# Fitting an antibody to a RelE/StbE family toxin

A tryptophan on a helix is the landmark of this binding site, with basic side chains gathered to one side of it. It belongs to the target, a bacterial mRNA interferase toxin of the RelE/StbE family. The structures and binding effects here all come from a model, and experiments might show something different.

Target sequence: MIYSVKFTHQAEEDIVRLDKPIAQHVSNKIDWLSQSIEYITPFPFGDKYKGKYKLRVGDWRVIYSFEHTTQIITVYAVRHRSEVYKI

Starting antibody Fv: VH: EVQLLESGGGLVQPGGSLRLSCAVSGITFSKNMFNWVRQAPGKGLEWIGIILPRGFADYATWAKGRFTISRDNSKNTVYLQMNSLRAEDTAVYYCARSDQSREPYFYIDLWGQGTLVTVSS VL: DIQMTQSPSSVSASVGDRVTITCQSSPSDPEYLVSWYQQKPGKAPKLLIYETSNLESGVPSRFSGSGSGTDFTLTISSLQPEDFATYYCGGESDYSFGATFGGGTKVEIK

Binder residues carry H: for the heavy chain or L: for the light chain, while target residues, such as that tryptophan, W32, have no prefix. Numbering is sequential along each chain. Each mutant is made from the template, the best design so far, and compared with it.

## E to M at position L:31

L:E31, in CDR-L1, forms salt bridges with K54 and R61 and hydrogen-bonds to Y85 while resting against it. Does methionine strengthen or weaken the complex?

It is predicted to weaken it greatly, so glutamate stays. The mutant cannot be placed reliably, but an uncharged side chain presumably forfeits both salt bridges.

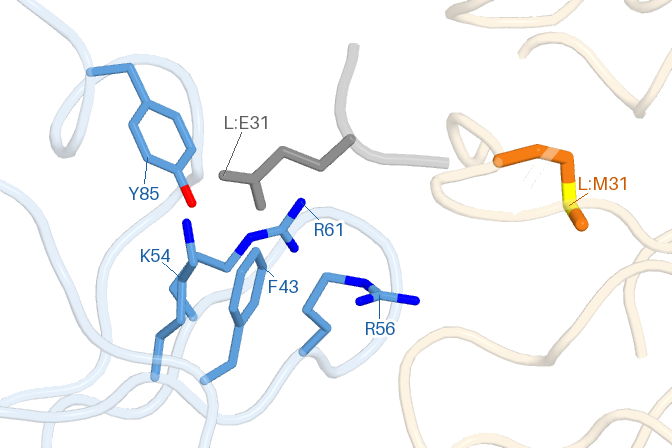
E to M at position L:31, overlaid on the template's pose near K54, R61 and Y85, with the old side chain gray, the new one orange and target residues blue. Throughout, dashed lines are the polar contacts of just the one model drawn; the text counts only contacts that most of the models share.

## D to S at position L:29

L:D29, in the same loop, pairs with R61 and leans on R81. What happens to binding with serine?

Predicted binding gets weaker, and the replacement is dropped. The pose is uncertain, though this basic patch probably needs the negative charge.

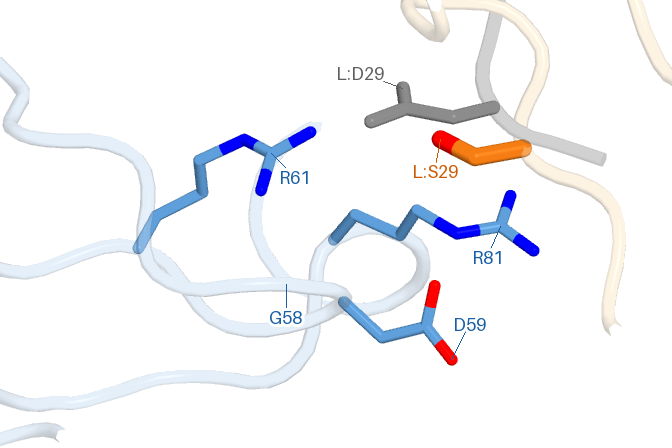
D to S at position L:29, near R61 and R81.

## F to L at position L:97

L:F97, in CDR-L3, nestles against N28, K29 and W32. How does leucine compare?

It probably matches the template, which is retained. Leucine keeps N28 and K29 but loses W32, which H:M33 now touches, perhaps in compensation.

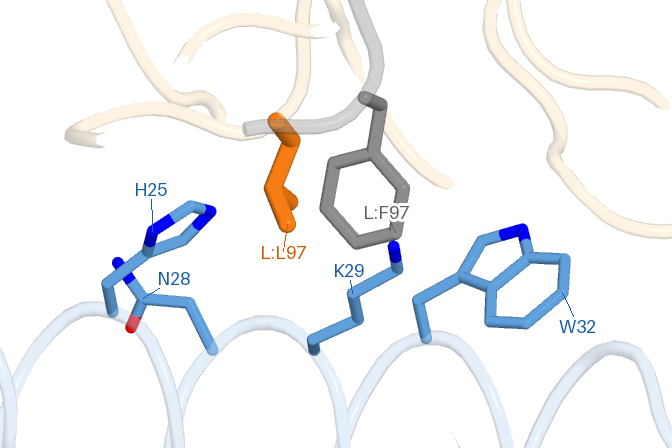
F to L at position L:97, near N28, K29 and W32.

## P to A at position L:30

L:P30, in CDR-L1, only grazes R81. Would alanine make the complex more or less stable?

Less stable, the model says, so proline remains. Alanine brushes R56 and R81, but L:S28 and L:D29 lose their holds on R81, and L:D29 its bridge to R61. The rigid proline may position these neighbours.

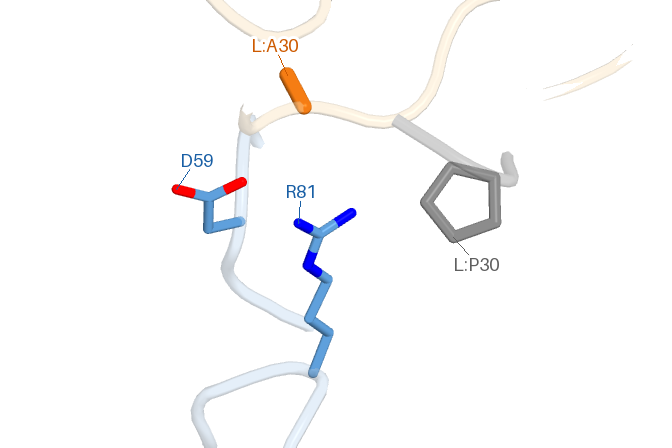
P to A at position L:30, near D59 and R81, with the template overlaid on the new pose.

## R to K at position H:102

H:R102, in CDR-H3, scarcely reaches T41. Is lysine a gain, a loss or neutral for binding?

Neutral, by prediction, and arginine stays. Lysine finds no lasting partner, suggesting that neither side chain contributes much.

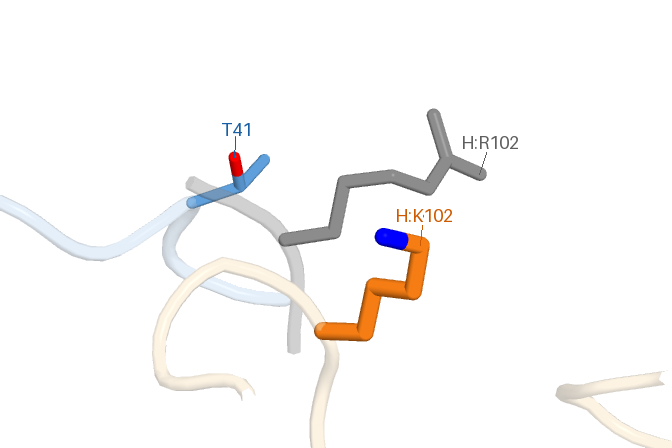
R to K at position H:102, near T41.

## E to D at position H:103

H:E103, also in CDR-H3, skims W32, I40, T41, F43, K54 and L55. Does aspartate make a weaker binder?

Not weaker, just equivalent in the model, so the template stands. Aspartate bridges to K29, touches L55 and hydrogen-bonds to the R56 backbone. The cost of shedding water around its charge may cancel those gains.

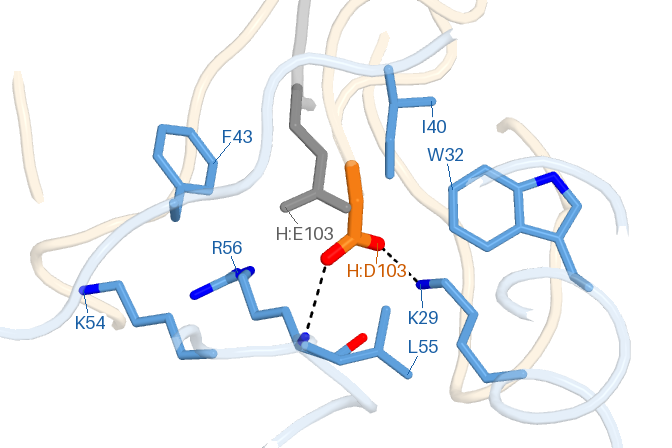
E to D at position H:103, near K29, L55 and R56.

## S to P at position L:28

L:S28, in CDR-L1, hydrogen-bonds to R81 through its backbone. Does proline strengthen or weaken the complex?

It is expected to do neither and is set aside. The bond survives, probably because it needs no particular side chain.

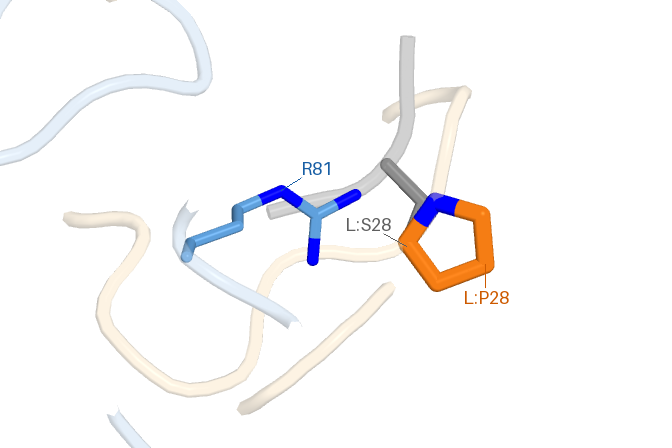
S to P at position L:28, near R81.

## S to G at position H:101

The backbone of H:S101, in CDR-H3, makes hydrogen bonds with T41. What happens to binding with glycine?

Computed binding is roughly unchanged, and serine stays. Glycine merely brushes I40 and T41, and the contacts do not explain why losing the bonds costs so little.

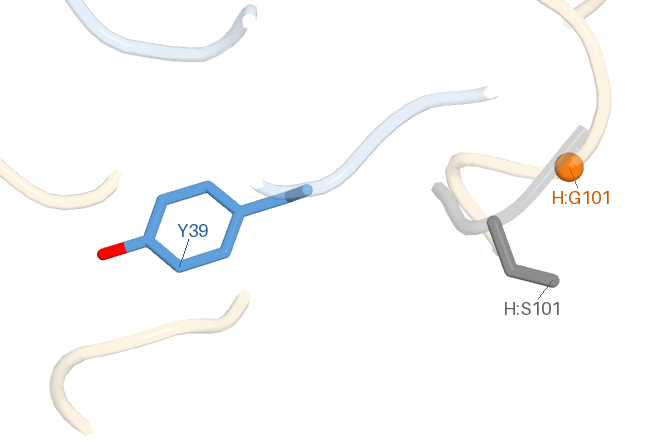
S to G at position H:101, near Y39.

## R to K at position H:54

H:R54, in CDR-H2, lies against M1. How does lysine measure up?

It probably equals the template and is not adopted. Lysine settles against Q35 while H:M33 reaches W32, apparently an even trade.

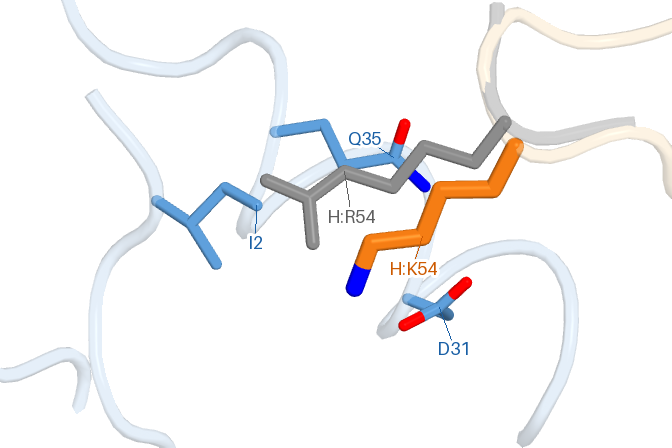
R to K at position H:54, near I2, D31 and Q35, with the template overlaid on the new pose.

## K to R at position H:31

H:K31, in CDR-H1, makes glancing contact with Y39. With arginine, would the complex be more or less stable?

More stable, by prediction, and this mutant becomes the template. Arginine rests against Y39, plausibly because its flat guanidinium group suits an aromatic ring.

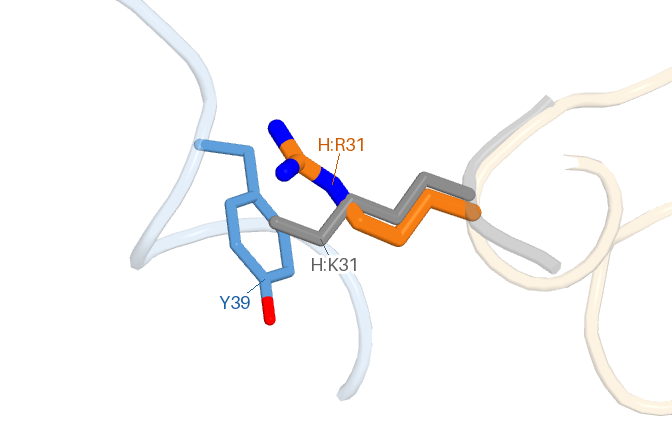
K to R at position H:31, near Y39, with the earlier template overlaid on the new pose.

## Y to E at position L:32

L:Y32, in CDR-L1, lightly touches R56. Is glutamate a gain, a loss or neutral?

A predicted loss, so tyrosine remains. Glutamate does form a salt bridge with R56, and other polar contacts appear, so the contacts do not explain the result. Another acid may strain an already acidic loop.

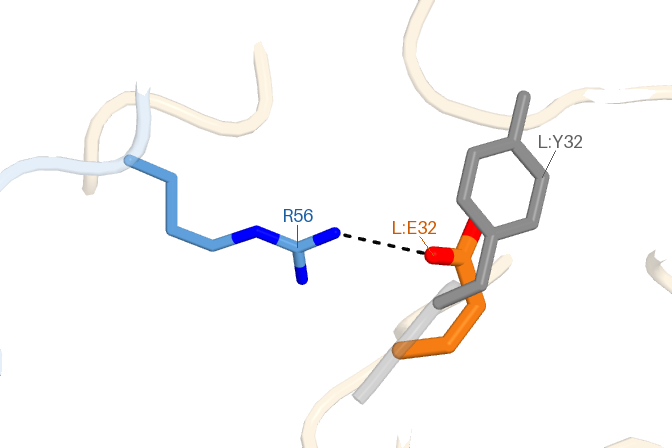
Y to E at position L:32, near R56.

## D to S at position L:94

L:D94, in CDR-L3, just reaches G58. Does serine weaken the binder?

No, the two are modelled as comparable, and aspartate stays. Serine grazes H25 and G58. L:Y95 lets go of H25 and V57, but L:S96 and L:F97 pick up H25, which may balance the loss.

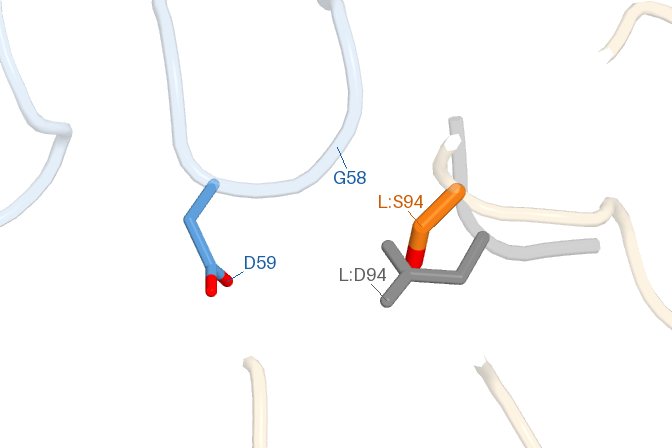
D to S at position L:94, near G58 and D59.

## E to K at position H:103

In the current template, H:E103 bridges to K29 and sits against W32 and L55. Does lysine strengthen or weaken the complex?

It strengthens it in the model and joins the template. Lysine lies against F43 and the pose shifts: H:L52 meets Q35 and S36, and H:P53 meets Y39, though some contacts lapse, including the bridge from L:E31 to R61. Since aspartate's bridge to K29 brings no benefit, the new packing may be worth more than an acid here.

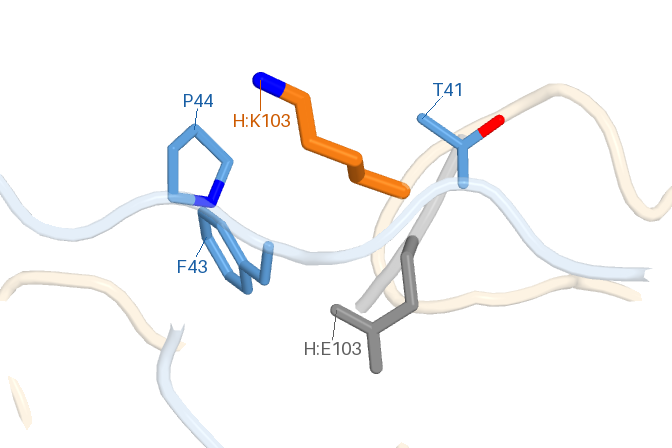
E to K at position H:103, near T41, F43 and P44, with the earlier template overlaid on the new pose.

## E to H at position L:92

L:E92, in CDR-L3, forms salt bridges with K29 and R56. What happens to binding with histidine?

It is predicted to get weaker, so glutamate is kept. Histidine touches and hydrogen-bonds to R56, but both bridges vanish, the likely price of removing the charge.

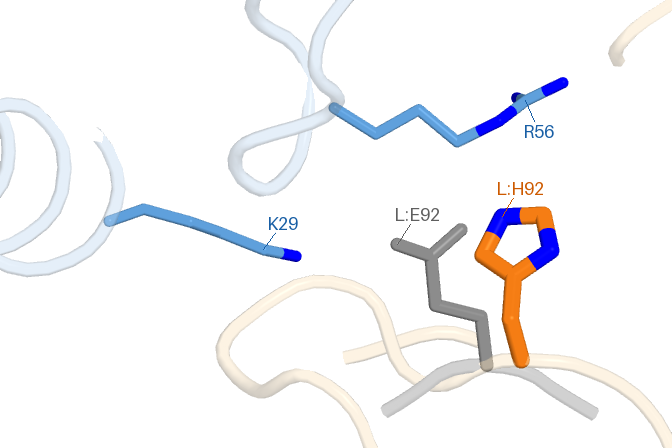
E to H at position L:92, near K29 and R56.

## D to Y at position H:58

H:D58, in CDR-H2, sits against W32. How does tyrosine compare?

It probably outperforms the template and is carried forward. Tyrosine keeps W32 and hydrogen-bonds to D31, while L:Y95 gains W60 and the D59 backbone. A ring with a hydroxyl plausibly suits a tryptophan beside an acid better than another acid does.

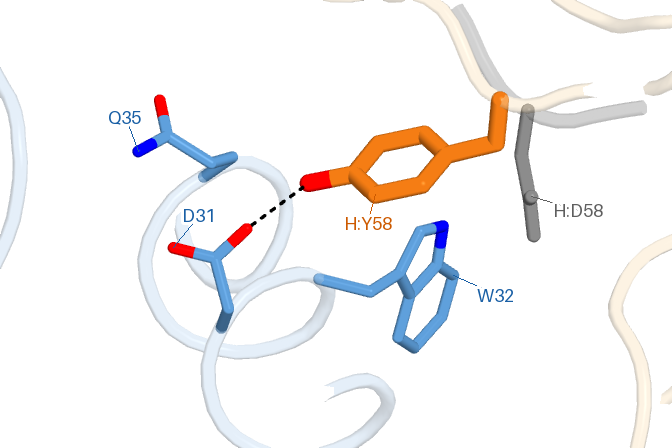
D to Y at position H:58, near D31, W32 and Q35.

## S to G at position H:101, on the updated template

H:S101 now makes a backbone hydrogen bond to T41. Would glycine leave this complex more or less stable?

Less stable, as computed, so serine stays. Glycine keeps that bond, but those from H:Y58 to D31 and L:Y95 to D59 disappear. The same replacement is neutral on the starting design, so the cost of flexibility may depend on the pose.

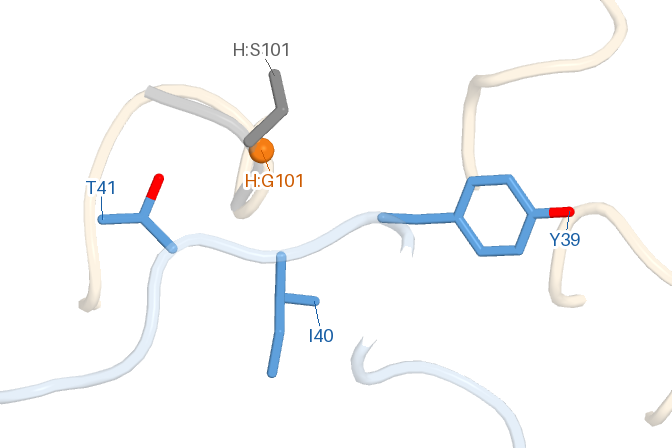
S to G at position H:101, near Y39, I40 and T41.

## What this target wants

The best design combines K to R at position H:31, D to Y at position H:58 and E to K at position H:103. It is predicted to bind far better than the start, with moderate confidence in the modelled interface.

Final design: VH: EVQLLESGGGLVQPGGSLRLSCAVSGITFSRNMFNWVRQAPGKGLEWIGIILPRGFAYYATWAKGRFTISRDNSKNTVYLQMNSLRAEDTAVYYCARSDQSRKPYFYIDLWGQGTLVTVSS VL: DIQMTQSPSSVSASVGDRVTITCQSSPSDPEYLVSWYQQKPGKAPKLLIYETSNLESGVPSRFSGSGSGTDFTLTISSLQPEDFATYYCGGESDYSFGATFGGGTKVEIK

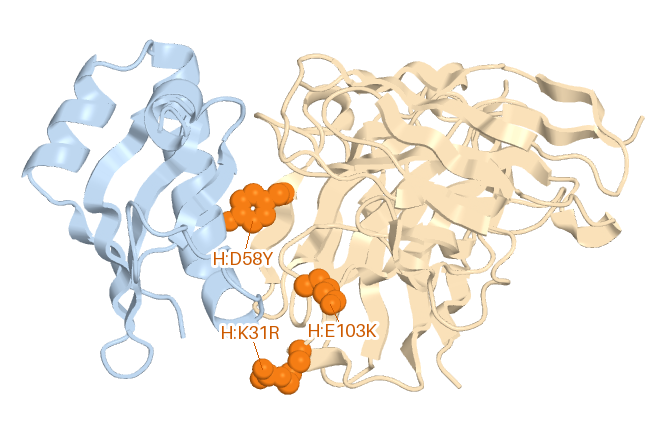
The whole final complex, with the target pale blue, the binder pale orange and side chains that differ from the start as orange spheres.

On the light chain, the predictions favor acids facing the basic patch: above all L:E31 for K54, R61 and Y85, then L:D29 for R56 and R61. They also favor keeping L:E92, although it is not among the final pose's main contacts. L:Y95 and L:F97 supply nonpolar packing, with leucine tolerated at L:97.

On the heavy chain, they favor long or aromatic side chains against the target's rings: arginine at H:31 for Y39, tyrosine at H:58 for W32, and lysine at H:103, in a loop where H:P104 and H:Y105 end up covering F43.

They argue against neutralizing those light-chain acids, adding another at L:32, or loosening the loops at L:P30 and, in the final pose, H:S101.